# Exploring the interface between a minibinder and a Rhabditida ferroxidase

The target, a ferroxidase from Rhabditida: MCSAVTQNEYEKAAEDTLERLSDYLDSLPERVEVSADYDVVNAMGVLTVVVSKQVGTYVINKQSPNRQLWLSSPVSGPKRYDLVDHRWIYNHDDEALDSLLTREFRKIFGSDKIDFRDHV

The starting minibinder, 73 residues long: GPEEFSEEEEEEIDKLWPQFAKAIYIIREARKNGEKVSSKTKEEAIRIIKKLMKLFNDPDFKKFLKYLLKLLQ

The site lay mostly across the target's β-strands. Target V46, T48, V50 and V59 formed a largely nonpolar surface, extended by M44 in a loop. The target also presented polar N61 and Q63, a short helix carrying P65 and N66, and a patch comprising W70, S72, P78 and R80. The binder met these with its first and third helices and nearby loops.

All structures and binding effects described here were computed, not measured. Each mutant was built from and compared with the best design so far, called the template.

## The strands and their borders

W17F+A21M+I24V, in the binder's first helix, was predicted to destabilize the complex greatly. In the template, binder W17 lay against target W70 and S72, with a backbone hydrogen bond to the latter. Binder A21 grazed target T57, V59 and S72, while I24 covered target T48 and V59. The mutant could not be placed reliably, leaving no new contacts to interpret. Shrinking two side chains while enlarging the one between them may have spoiled the helix's fit.

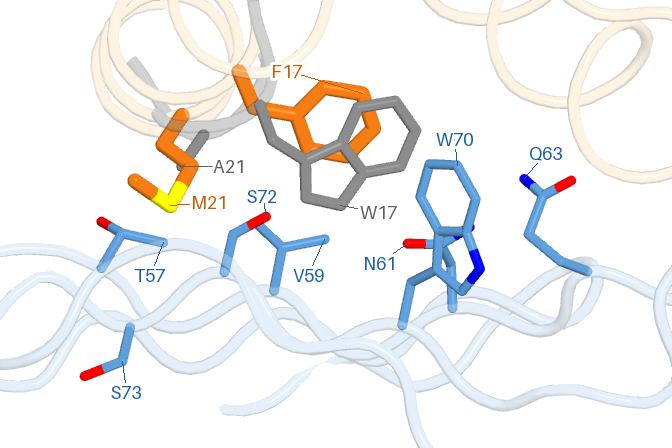
W17F and A21M beside target V59, W70 and S72, with old side chains in gray, new ones in orange and target residues in blue. In every panel, a dashed line is a polar contact in that particular model; the discussion ignores those that don't recur across predictions.

F61Y+F64L, in the third helix, was also predicted to be strongly destabilizing. Binder Y61 remained at the fringe of target N61 and Q63, and L64 still met target M44 and V46. Elsewhere, binder W17 gained contact with target N61, while binder I24 lost target V59. These modest shifts did not readily explain so large an effect.

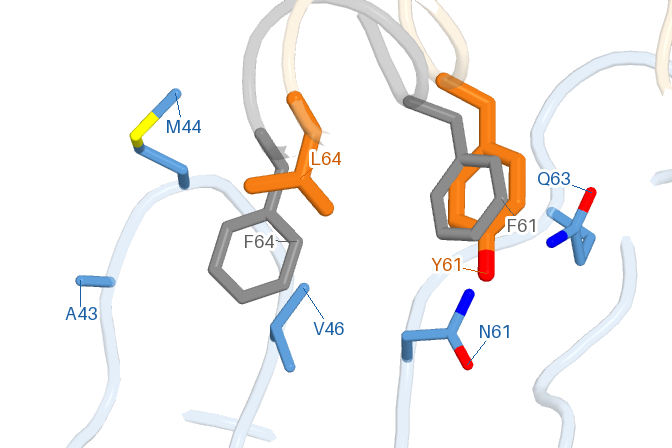
F64L and F61Y near target M44, V46, N61 and Q63.

For I13F+Y25H, the prediction was a much less stable complex. Binder I13 had rested on target W70, and the larger phenylalanine also reached target P78, K79 and R80. However, binder H25 gave up the tyrosine's contact with target V50 and only brushed target T57, and binder D14 lost its salt bridge to target R80. These losses may have outweighed the gains, even with fresh contacts from binder F5, W17 and P18.

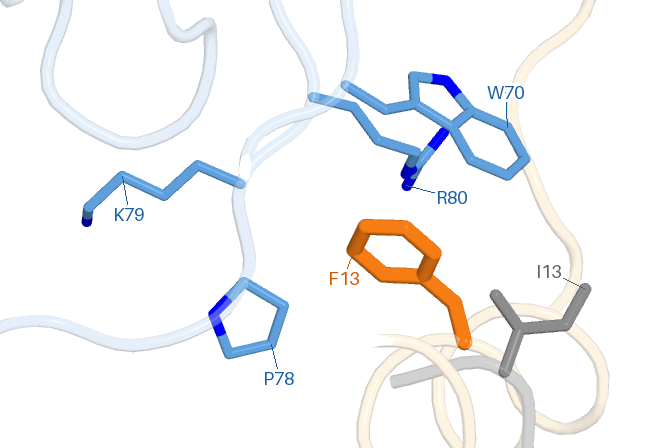
I13F with target W70, P78, K79 and R80.

E3N+P18K was predicted to destabilize the complex severely. Binder E3 had leaned on target P65 and made a backbone hydrogen bond to target N66, whereas the shorter asparagine hardly engaged either. Binder K18 made fuller contact with target P78 than proline had, and binder W17 gained a hydrogen bond to target N61. A loosened N-terminal loop or an added positive charge near target R80 could have been responsible.

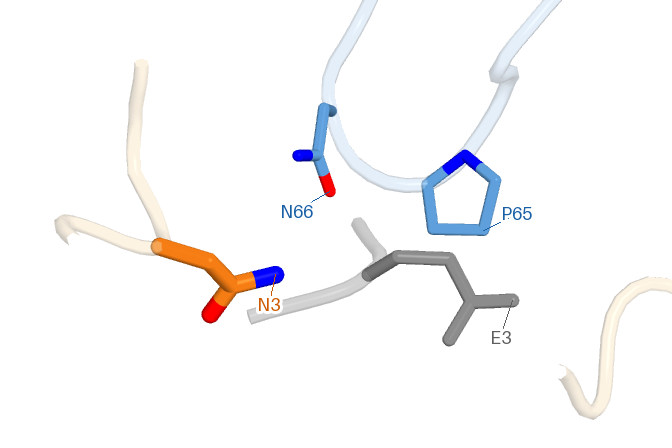
E3N near target P65 and N66, with the old binder laid onto the new pose.

R28K+F64M brought a large predicted destabilization. Binder K28 kept the arginine's salt bridge to target D39 but exchanged packing against target D39 and V50 for target V41. Binder M64 retained target M44 and V46. Keeping the same partners need not preserve the fit, and a flexible methionine may have covered this patch less well than a flat ring.

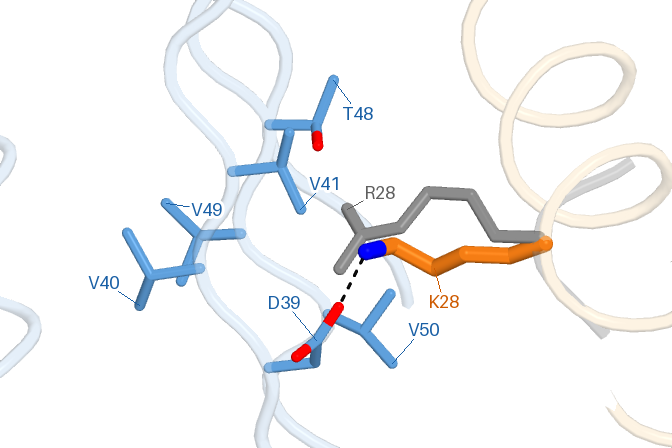
R28K among target D39, V41, T48 and V50.

## Around target Q63, W70 and R80

With E10Q+P18H+F56Q, the complex was predicted to become far less stable. Neutral Q10 of the binder still touched target R80 but could not form the salt bridge. Binder H18, like the proline, made only glancing contact. Binder F56 had nestled against target Q63 and W70, whereas glutamine offered just a hydrogen bond to Q63. That bond was probably poor compensation for a charge pair and aromatic packing.

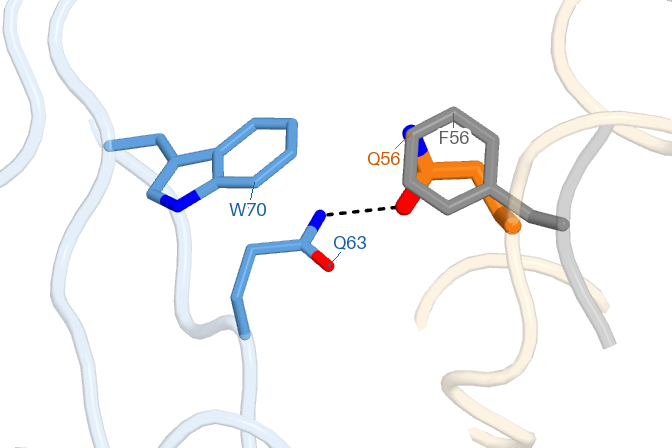
F56Q beside target Q63 and W70.

K32L+F56Y+Y67N was predicted to destabilize the complex sharply. Binder K32 had only skimmed target D37, but F56 had engaged target Q63 and W70, and Y67 had covered target M44. No dependable binding arrangement emerged for the mutant. An awkward hydroxyl at position 56 and the missing ring at 67 were both plausible causes.

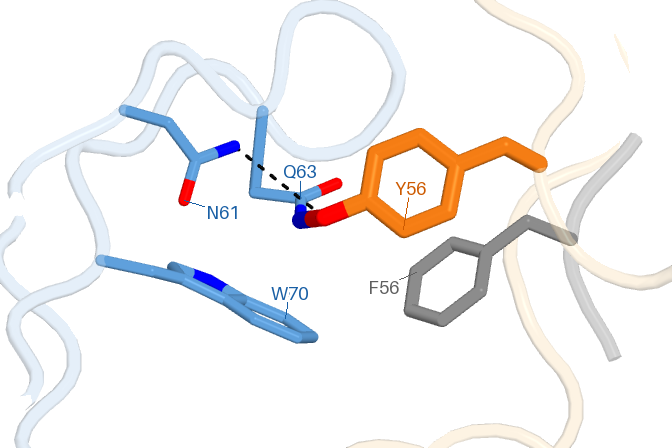
F56Y with target N61, Q63 and W70.

E10D+D14E+I24T was predicted to destabilize the complex, though less drastically. Binder D10 preserved the salt bridge to target R80, while E14 lost its own and kept only target P78. Binder T24, smaller and more polar than isoleucine, drew back from target T48 and V59. New contacts from binder F5 to target W70 and from binder R28 to the backbone of target D37 did not make up the difference. Position 14 illustrated that conserving a charge does not guarantee its pairing.

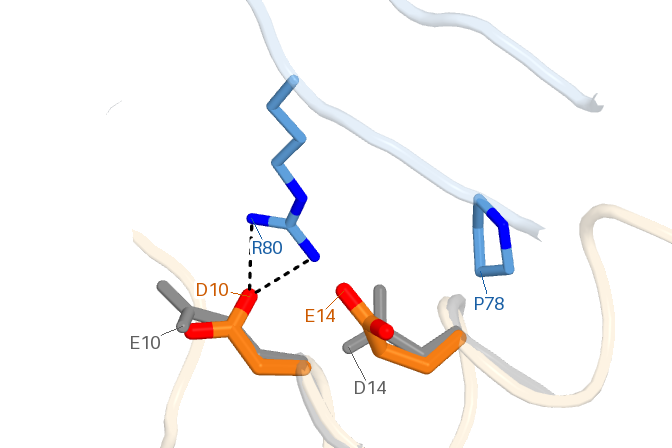
D14E and E10D near target P78 and R80.

## The first helix and the N-terminal loop

W17M+A21P was predicted to stabilize the complex. Binder M17 stayed against target W70 but gave up the tryptophan's contacts with target S72. Binder P21 settled onto target T57, V59 and S72, which alanine had scarcely reached. Binder P18 closed in on target P78, and binder F61 on target N61, although binder D14 lost target P78 and R80, and binder I24 lost target T48.

Proline usually strains a helix because it cannot donate a backbone hydrogen bond. Here its compact ring may have filled a shallow space while the slimmer methionine let neighbors approach, but the two contributions could not be separated. This mutant became the template.

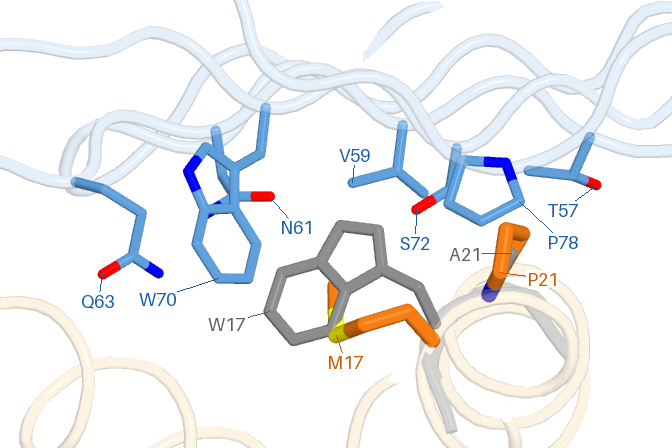
W17M and A21P with target T57, V59, W70 and S72.

E3Q+I24V+K70R was predicted to stabilize the complex further. Binder Q3 kept the backbone hydrogen bond to target N66. Binder V24 left target V59 and only grazed target T48, and neither lysine nor arginine at binder position 70 had a lasting target partner. The mutated residues thus offered no clear explanation. The benefit may have been indirect, since binder M17 now reached target P78 and binder F61 reached target Q63. All three mutations were carried into the template.

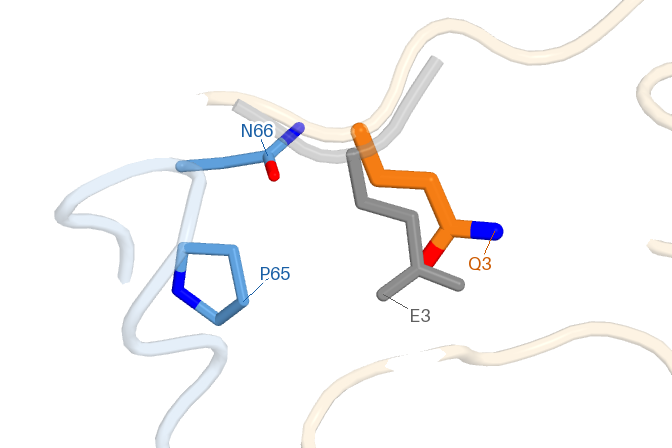
E3Q beside target P65 and N66.

## Across the site, from target M44 to W70

P2H+M17V+F64S gave a predicted loss of complex stability. Binder H2 met target N66, as proline had. Binder V17 kept target W70 and made a backbone hydrogen bond to target S72, but no longer reached target P78. Binder S64 replaced the ring's packing against target M44 and V46 with a hydrogen bond to the M44 backbone. Binder R28 also moved from target V41 and T48 toward target D37 and D39. Trading nonpolar coverage for polar contacts appeared to be unfavorable.

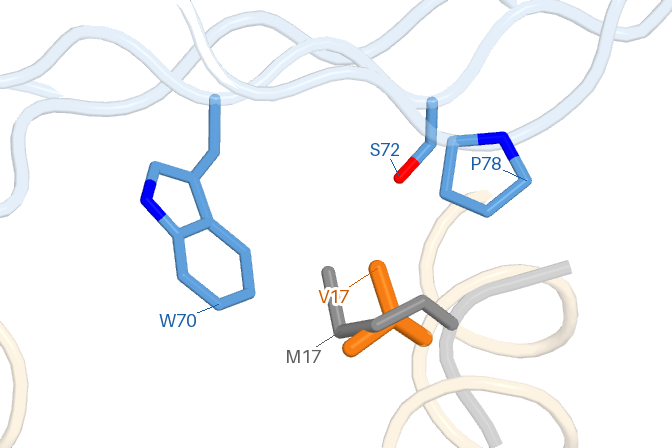
M17V with target W70, S72 and P78.

G1E+P18I+F61H was predicted to destabilize the complex substantially. Binder E1 remained marginal to target P65, and I18 kept target P78. Binder H61, however, only brushed target N61 and Q63, where phenylalanine had fitted closely, suggesting that the smaller, more polar ring suited them poorly. Binder R28 also lost target V41 and T48, and binder D58 lost its hydrogen bond to the backbone of target S64. The return of the salt bridge between binder D14 and target R80 did not compensate.

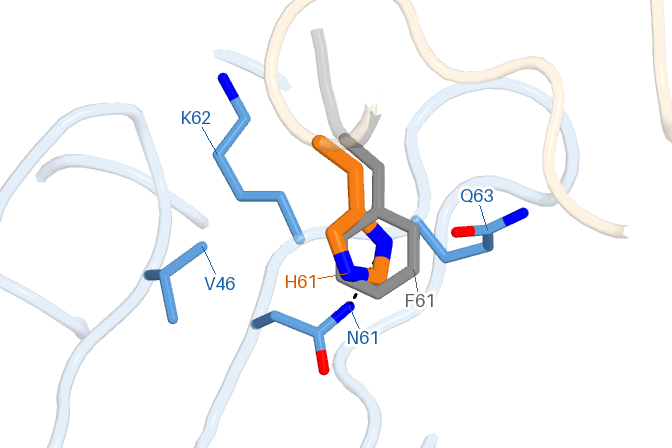
F61H among target V46, N61, K62 and Q63.

P2G+F64V produced a steep drop in predicted stability. Binder G2 exchanged the proline's contact with target N66 for a hydrogen bond between its backbone and that of target P65. Binder V64 still touched target M44 and V46, but binder M17 slipped from target P78, and binder R28 again left target V41 and T48 for target D39. Glycine may have loosened the loop, while valine offers less surface than phenylalanine and suits helices poorly.

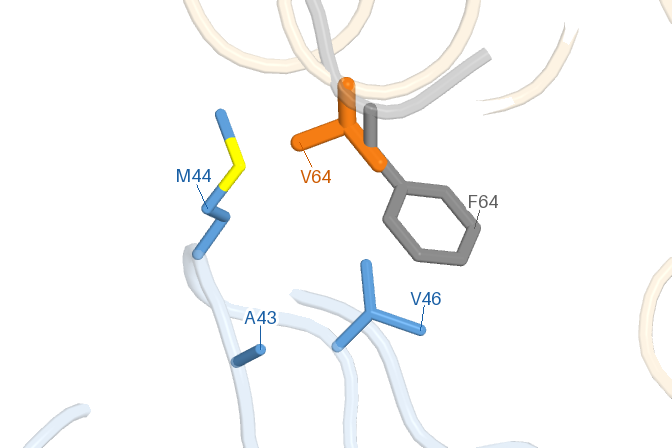
F64V beside target A43, M44 and V46.

## Target W70 and its neighbors

G1V+M17W was predicted to destabilize the complex. Binder V1, like glycine, hardly met target P65. The restored binder tryptophan kept target W70 and P78 and added target N61 and S72, including a backbone hydrogen bond to S72. Meanwhile, binder F61 lost its packing against target N61 and Q63. Because F61 had also been marginal alongside W17 in the starting design, the bulky indole may have been keeping it from the surface.

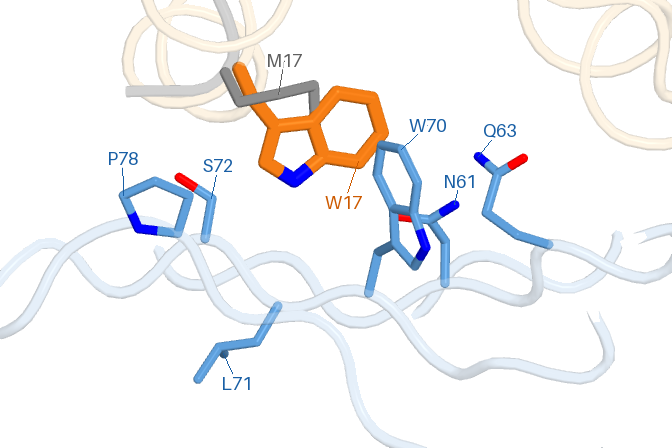
M17W with target N61, Q63, W70, S72 and P78.

For E10K+M17K, severe destabilization was predicted. Binder E10 had paired with target R80, and M17 had lain across target W70 and P78. The mutant had no trustworthy placement. Lysine at position 10 would be expected to repel the arginine, and lysine at 17 would bring a charge onto a nonpolar patch.

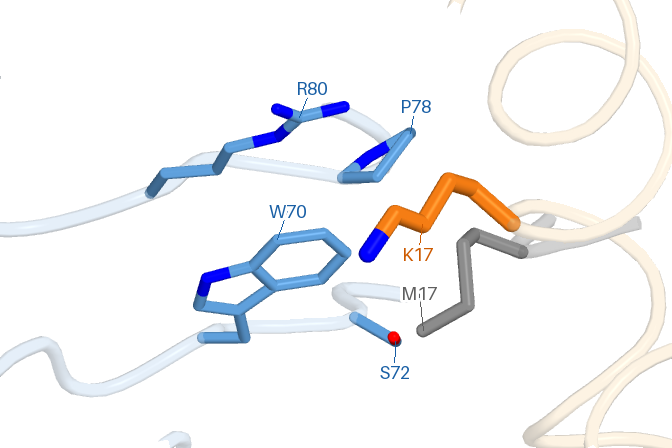
M17K near target W70, S72, P78 and R80, with the mutant laid onto the template's pose.

F56I+F61E was likewise predicted to leave the complex far less stable. Binder F56 had covered target Q63 and W70, and F61 had covered target N61 and Q63. Again, the mutant's position was too uncertain to assign contacts. Removing both rings probably stripped away the packing around target Q63, and partly burying a glutamate could have added to the cost.

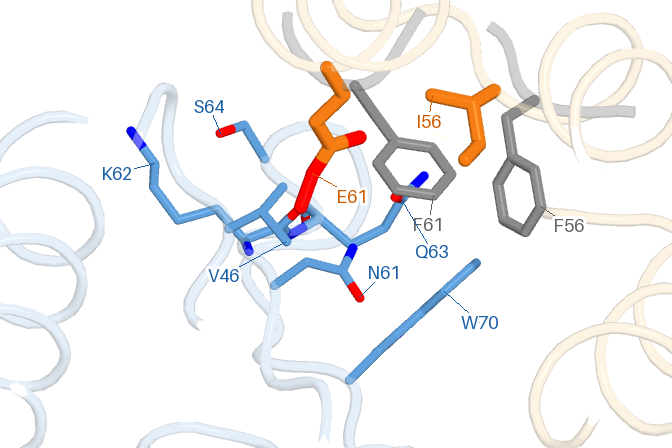
F61E and F56I near target N61, Q63 and W70.

P2K+F5W left the predicted stability essentially unchanged. Binder K2 met target N66 as proline had, and W5 took over the phenylalanine's contact with target W70. Neither larger side chain found a new partner, suggesting that this loop had room for them but little to gain. The template was retained.

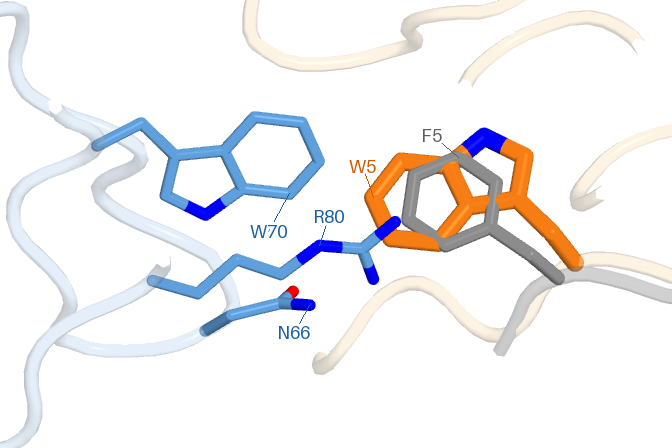
F5W with target N66, W70 and R80.

## What the target wants from a binder

The best design carried E3Q+W17M+A21P+I24V+K70R and was predicted to form a far more stable complex than the starting binder.

Its sequence: GPQEFSEEEEEEIDKLMPQFPKAVYIIREARKNGEKVSSKTKEEAIRIIKKLMKLFNDPDFKKFLKYLLRLLQ

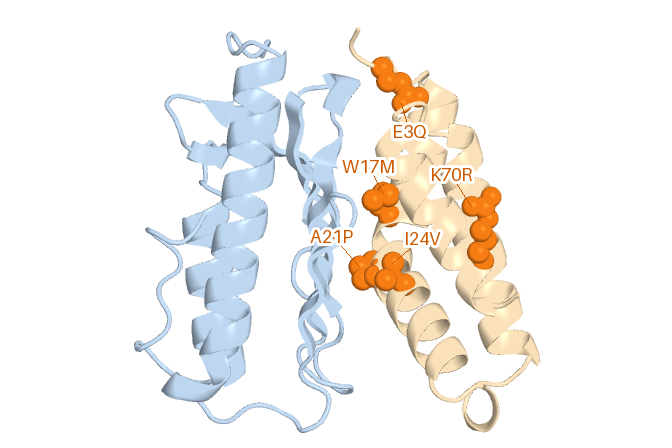
The whole final complex, with the target in pale blue, the binder in pale orange and side chains that differ from the start as orange spheres.

The predictions favored a closely fitting, largely nonpolar first helix. Binder M17 on target W70 and P78 worked together with compact P21 on target T57, V59 and S72, supported by binder I13, P18, F20 and Y25. They also favored aromatic side chains farther along the binder: F56 and F61 around target Q63, F64 over target M44 and V46, and Y67 against target M44. Every mutant that replaced one of these four fared worse, although each carried other mutations too.

Among polar contacts, the favored design kept an acid at binder position 10 for target R80, a hydrogen bond from binder R28 to target T48, and loop hydrogen bonds from binder Q3 and D58 to target N66 and S64, respectively. The predictions argued against combinations that put positive charge near target W70 and R80, replaced the aromatic anchors with smaller or more polar residues, or enlarged one side chain at the expense of a neighbor's contacts.